Engineer: The target is a glucosaminidase from Bacteroidales, possibly just one domain of it. The site is mostly loops beside a stretch of helix, and our minibinder has 74 residues.

Target: MEKGEFVKGYGGAARMAGELYGMNPVVILAQAAIESGWGESTLAVKYHNFFGITGYGVTNAYWHGGKTDLGSGGLLFRRYDTPEHSFLDFARLVFTAYPQAAAVSAYPAAYAQEIAYSRYISEVNGDNRAAYRKMLVSIARQIQLLISN

Starting binder: MNKEAEEFLKEAKEFFSENPGLSEEDFEDFEELYEGAKSEEGREGIKKVYEDVKKAPESEKAKILGRAFIALRS

Co-folded model of the target and the binder:
Amino acid sequence: MEKGEFVKGYGGAARMAGELYGMNPVVILAQAAIESGWGESTLAVKYHNFFGITGYGVTNAYWHGGKTDLGSGGLLFRRYDTPEHSFLDFARLVFTAYPQAAAVSAYPAAYAQEIAYSRYISEVNGDNRAAYRKMLVSIARQIQLLISN
Amino acid sequence: MNKEAEEFLKEAKEFFSENPGLSEEDFEDFEELYEGAKSEEGREGIKKVYEDVKKAPESEKAKILGRAFIALRS
């Protein structure tokens, strides 16, 4: 999917989620792009999970307990009825579990710092927090330009 | 905390300490989530994470745990 098509196709979901949870839709779209490969991942296309949220935890207004292992027999991911549900579930997750990031989402560089240096990025095997921060800032800029054009 | 919960956390602590990819901080987060769960559904979800981490290849254990923590904290 072209980047412009991604922004046009999912901008509405990001705005809806952002309005409900007080978050900048640009950073929501940026993380969706990172986590779904601009909407091309099987998890996004087939199961509507744009953020890679795992199938653990308690059900809520947007996630009703559906799960998929993508045929792997391994890690479970959430299944959603629509893409909009995954955007809403992600915004709810950030609002409830990462309030410092949510509070600064109007400023993509500040948001990226809070997310990259939170437990949102918790892989022990050498995950690069600085690289994630840079990527999130870069993609948020791309999305802002696409929206402006 | 009941006896079953104490035995589960003792087993989990030993498991975390014996796995080089898992840290003491990872166990502390796990314990906090388990003790703070408000429902049987929440506690069973945390037990499920533990079982999936146990079954996973050693190179995947920390990744699975970290991704599960993201979902569990919400």

Analyst: All structures and binding changes here are computed, not measured. The starting binder has no reliable placement on the target.

Engineer: Should binding be worse with glutamine in place of Glu25, tyrosine in place of Ile64, tryptophan in place of Ala68 and isoleucine in place of Ser74?

Analyst: Yes, it is predicted to be worse. The swaps span helix 2, helix 4 and the tail. Neither version docks convincingly, so contacts cannot say why.

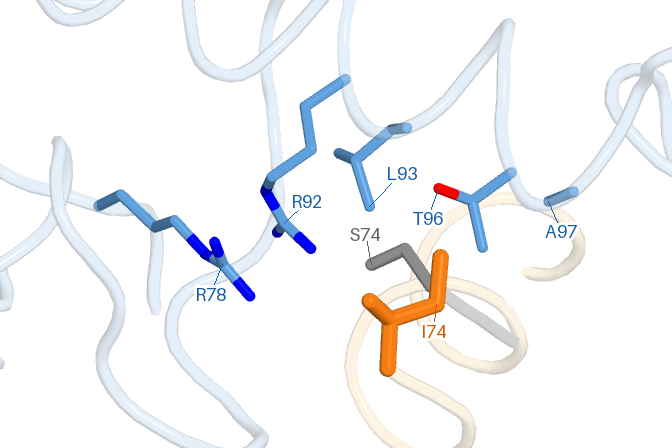
Isoleucine in place of Ser74 near target Arg92, Leu93 and Thr96, with the old side chain gray, the new one orange and target residues blue. Only one of the repeated predictions is pictured each time, with dashes for its possible hydrogen bonds; some don't hold up in repeat predictions, and the text doesn't count them.

Engineer: Does serine in place of Arg73 make a better binder?

Analyst: No, a worse one in the model. Helix 4 loses a positive charge, with no dependable pose to interpret.

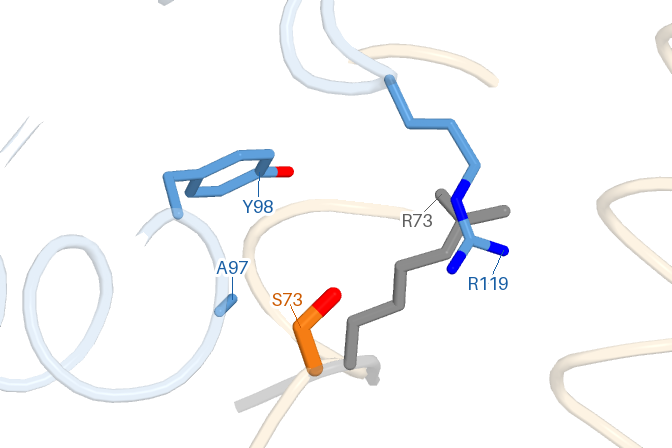
Serine in place of Arg73, with target Ala97, Tyr98 and Arg119.

Engineer: Does methionine in place of Glu41 tighten binding?

Analyst: No, predicted binding loosens. An acid on helix 3 becomes hydrophobic, and the placement stays uncertain.

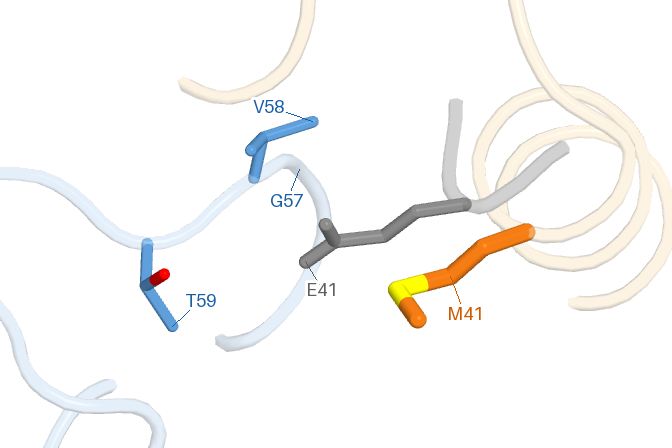
Methionine in place of Glu41, with target Gly57, Val58 and Thr59.

Engineer: Should serine in place of Ala68 bind worse?

Analyst: Yes, that is the prediction. Adding a hydroxyl on helix 4 leaves the pose unresolved, and the start remains our working design.

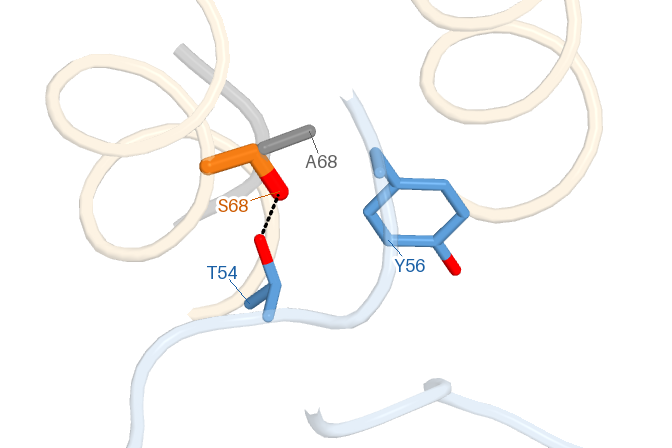
Serine in place of Ala68, with target Thr54 and Tyr56.

Engineer: Does asparagine in place of Gly66 improve the binder?

Analyst: Yes, the computed gain is large, and we keep it. The binder now has a credible pose, with Asn66 on helix 4 resting against target Ser122. Replacing flexible glycine may steady the helix while supplying a side chain to meet the target.

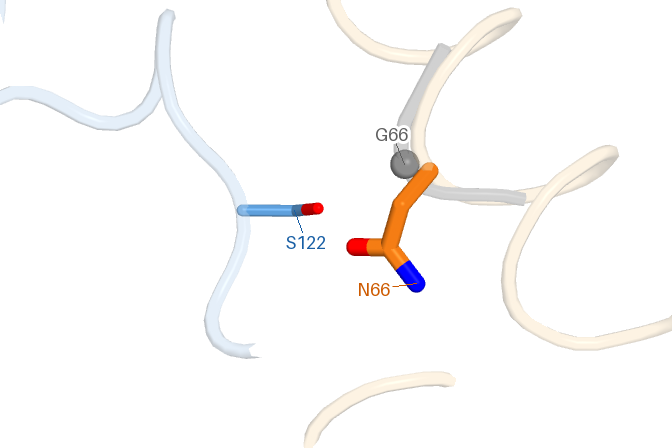
Asparagine in place of Gly66, with target Ser122.

Engineer: Does glycine in place of Ala71 bind more tightly than that working design?

Analyst: No, less tightly, by prediction. Alanine on helix 4 only grazes the target around Thr54 and Arg78. Glycine's backbone hydrogen-bonds to both, but binder Glu41 loses a bond to target Thr59, and packing against target Tyr56 and Leu75 diminishes. Those losses may outweigh the gains.

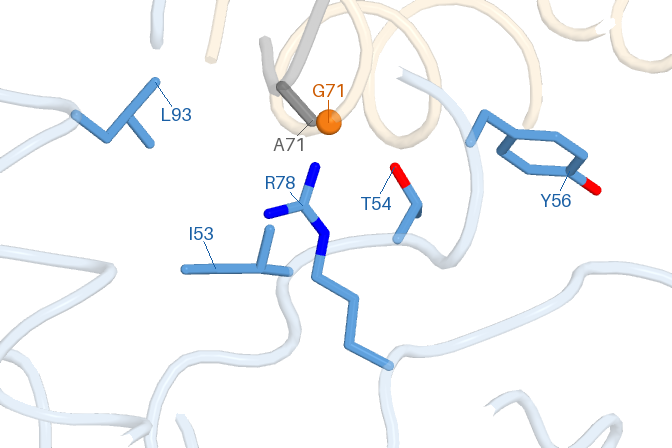
Glycine in place of Ala71, with target Thr54, Tyr56 and Arg78.

Engineer: Should glutamate in place of Lys48 weaken binding?

Analyst: No, it is expected to bind better, and it joins the working design. Either side chain on helix 3 lies against target Tyr56, but glutamate adds a salt bridge to target Lys67. Matching that positive charge is the likely benefit.

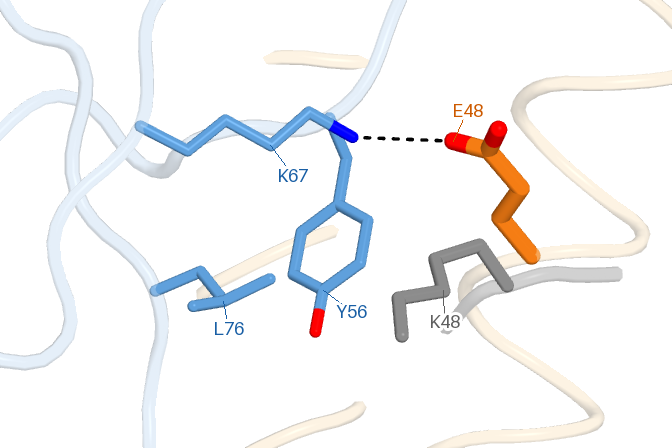
Glutamate in place of Lys48, with target Tyr56 and Lys67.

Engineer: Does isoleucine in place of Ala68 make a better binder?

Analyst: No, a far worse one in this prediction. Alanine sits against target Tyr56, whereas the isoleucine candidate has no trustworthy pose. The branched side chain may not fit these surroundings.

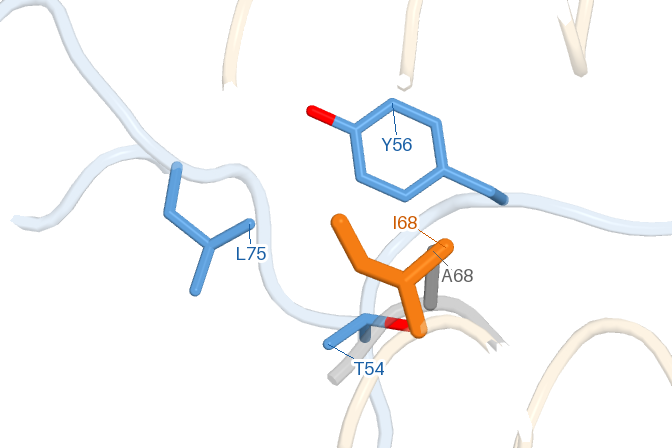
Isoleucine in place of Ala68, with target Thr54, Tyr56 and Leu75.

Engineer: Is binding tighter with leucine in place of Glu41, methionine in place of Asn66, glutamine in place of Ala68 and threonine in place of Ala71?

Analyst: No, modelled binding is far weaker, and the placement becomes unreliable. In the working design, Glu41 hydrogen-bonds to target Thr59, Asn66 meets target Val124, and both alanines lie by target Tyr56. Leucine's side chain cannot make those bonds, but no single swap can be blamed.

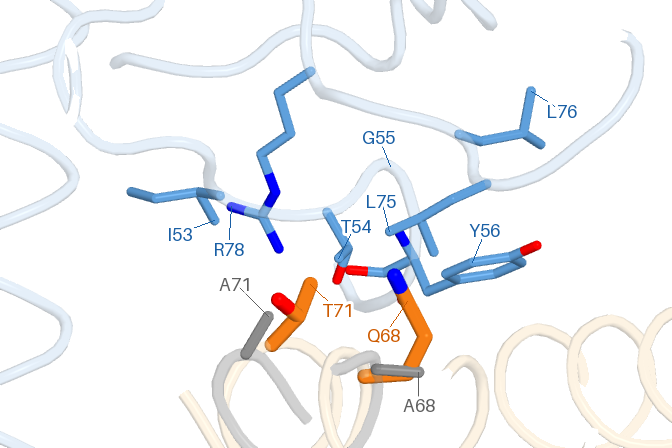
Threonine in place of Ala71 and glutamine in place of Ala68, overlaid on the earlier pose, with target Thr54, Tyr56 and Arg78.

Engineer: Should we expect worse binding from arginine in place of Lys63, serine in place of Asn66, valine in place of Ala71 and isoleucine in place of Arg73?

Analyst: Yes, far worse in the model. These helix 4 swaps do make contacts: Ser66 hydrogen-bonds to target Ser122 and Asn125, Val71 meets target Tyr56, and Ile73 reaches target Ala97 and Tyr98. However, binder Ile70 stops packing against Tyr98, and binder Ser74 loses its bond to target Arg92 and its packing against Leu93. The binder's end may be seated less well.

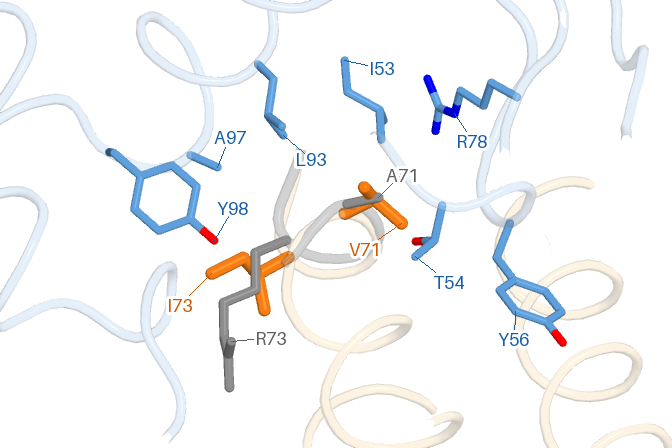
Valine in place of Ala71 and isoleucine in place of Arg73, with target Tyr56, Ala97 and Tyr98.

Engineer: Is the binder better with serine in place of Gly45, alanine in place of Val49, asparagine in place of Ile70 and serine in place of Ala71?

Analyst: Yes, it is predicted to be, and all four carry forward. On helix 3, Ser45 hydrogen-bonds to the backbone of target Gly57, where glycine only brushed Tyr56, and Ala49 keeps valine's contact with that tyrosine. On helix 4, Ile70 lay against target Tyr98 and Tyr120, with a backbone bond to the former; Asn70 bonds to Tyr98 and the Tyr120 backbone. Ser71 turns a faint contact into hydrogen bonds with target Thr54. Small polar groups seem to suit these exposed loops, though the swaps cannot be credited separately.

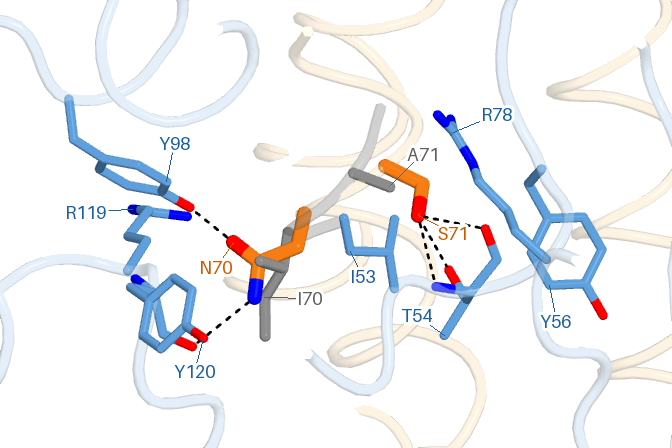
Asparagine in place of Ile70 and serine in place of Ala71, with target Thr54, Tyr98 and Tyr120.

Engineer: Does isoleucine in place of Glu41 give a tighter hold?

Analyst: No, the computed hold is much looser. Glutamate lies against target Val58 and hydrogen-bonds to the side chain and backbone of Thr59. Isoleucine keeps no consistent contact, which suggests those bonds anchor helix 3.

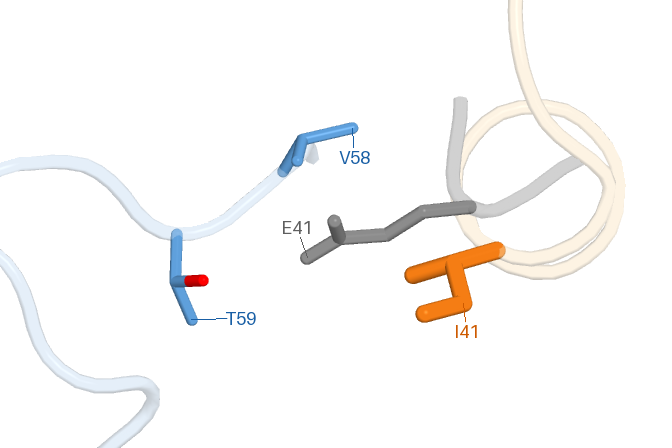
Isoleucine in place of Glu41, with target Val58 and Thr59.

Engineer: Should lysine in place of Glu41, with glycine in place of Ser71, bind worse?

Analyst: Yes, predicted binding falls below the working design's. Lysine merely skims target Val58 and gives up Thr59. Glycine bonds through its backbone to target Thr54 and Arg78 but lacks serine's hydroxyl, and binder Asn70 loses its bond to target Tyr120. Either swap could contribute.

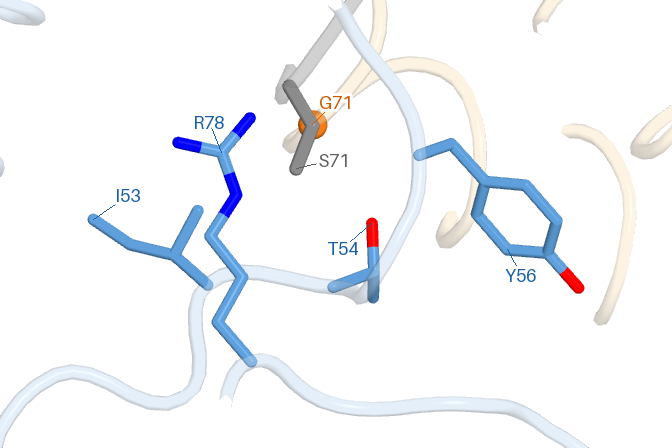
Glycine in place of Ser71, with target Thr54, Tyr56 and Arg78.

Engineer: Does glutamate in place of Asp29, with isoleucine in place of Ala68, improve the binder?

Analyst: Yes, in the model it does, and both stay. Glu29 on helix 2 preserves aspartate's salt bridge to target Arg119. Ile68 keeps alanine's contact with target Tyr56 and also reaches Leu75, while binder Arg73 gains hydrogen bonds to target Tyr98 and the Arg119 backbone. The same isoleucine fared very badly before. Perhaps the intervening swaps, such as the smaller Ala49, make room, or perhaps Glu29 helps.

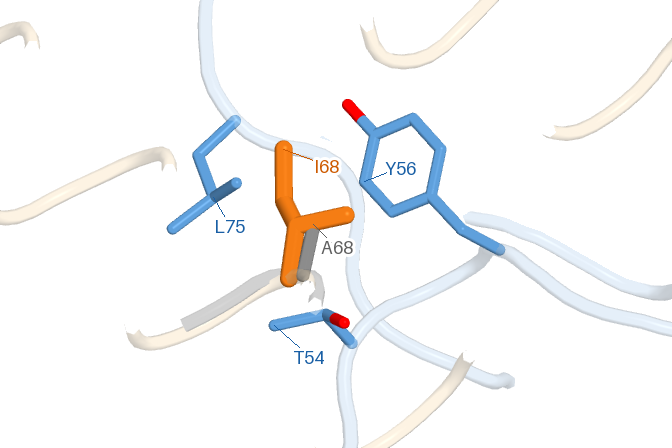
Isoleucine in place of Ala68, with target Thr54, Tyr56 and Leu75.

Engineer: Does lysine in place of the binder's Arg67 bind more tightly?

Analyst: No, about as tightly, by prediction, so arginine stays. On helix 4 it leans on target Phe77, while lysine just grazes target Thr54 and Leu75. The Phe77 contact appears dispensable.

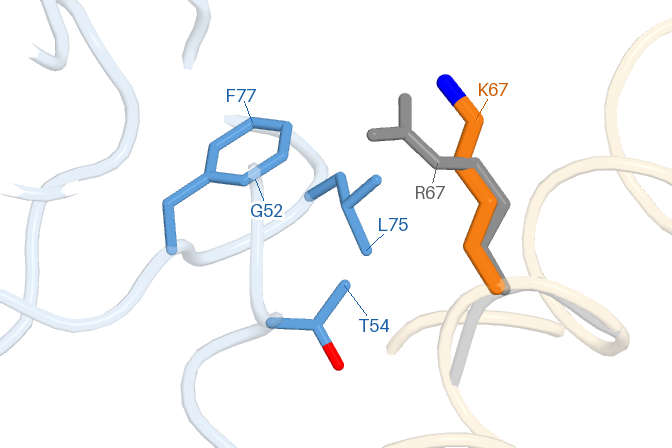
Lysine in place of Arg67, with target Thr54, Leu75 and Phe77.

Engineer: Should aspartate in place of Glu48 bind worse?

Analyst: No, expected binding is about the same, and glutamate stays. The shorter acid loses the salt bridge to target Lys67 and hardly reaches Tyr56. So the earlier gain here may owe more to removing lysine's positive charge than to forming the bridge.

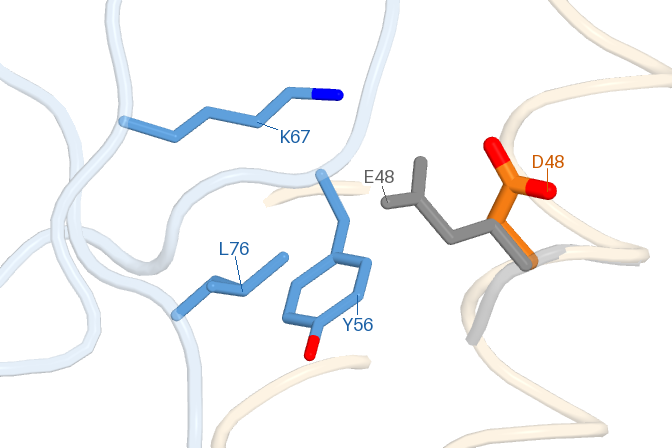
Aspartate in place of Glu48, with target Tyr56 and Lys67.

Engineer: Which candidate is best overall?

Analyst: The one that adds Glu29 and Ile68 to Ser45, Glu48, Ala49, Asn66, Asn70 and Ser71. It is predicted to bind far better than the start, with a confidently modelled interface.

Final binder: MNKEAEEFLKEAKEFFSENPGLSEEDFEEFEELYEGAKSEEGRESIKEAYEDVKKAPESEKAKILNRIFNSLRS

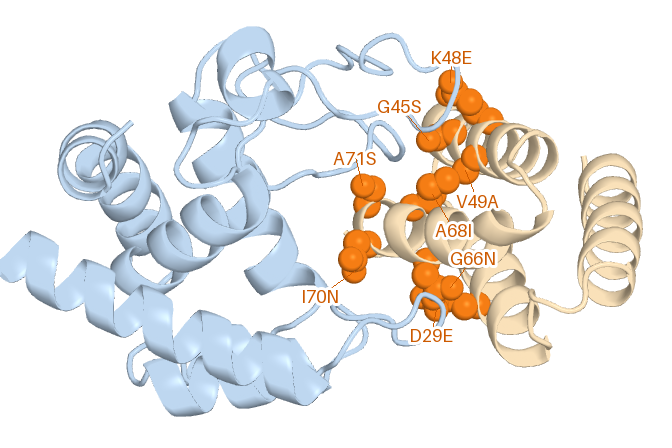
The final complex, with the target pale blue, the binder pale orange and side chains that differ from the start as orange spheres.

Engineer: What does this target want from a binder?

Analyst: The predictions favor an interface carried by helices 3 and 4. Single swaps give the clearest support to asparagine over glycine at binder position 66, glutamate at 41 to bond with target Thr59, and an acid at 48 near target Lys67.

With less certainty, they favor small polar side chains at binder positions 45, 70 and 71 to bond with the target's loops, and an acid at 29 facing target Arg119. Binder Ala49 and Ile68 provide hydrophobic packing around target Tyr56, although isoleucine's value depends on the rest of the design.

They disfavor hydrophobic residues at 41, lysine at 48, and glycine at 66 or 71.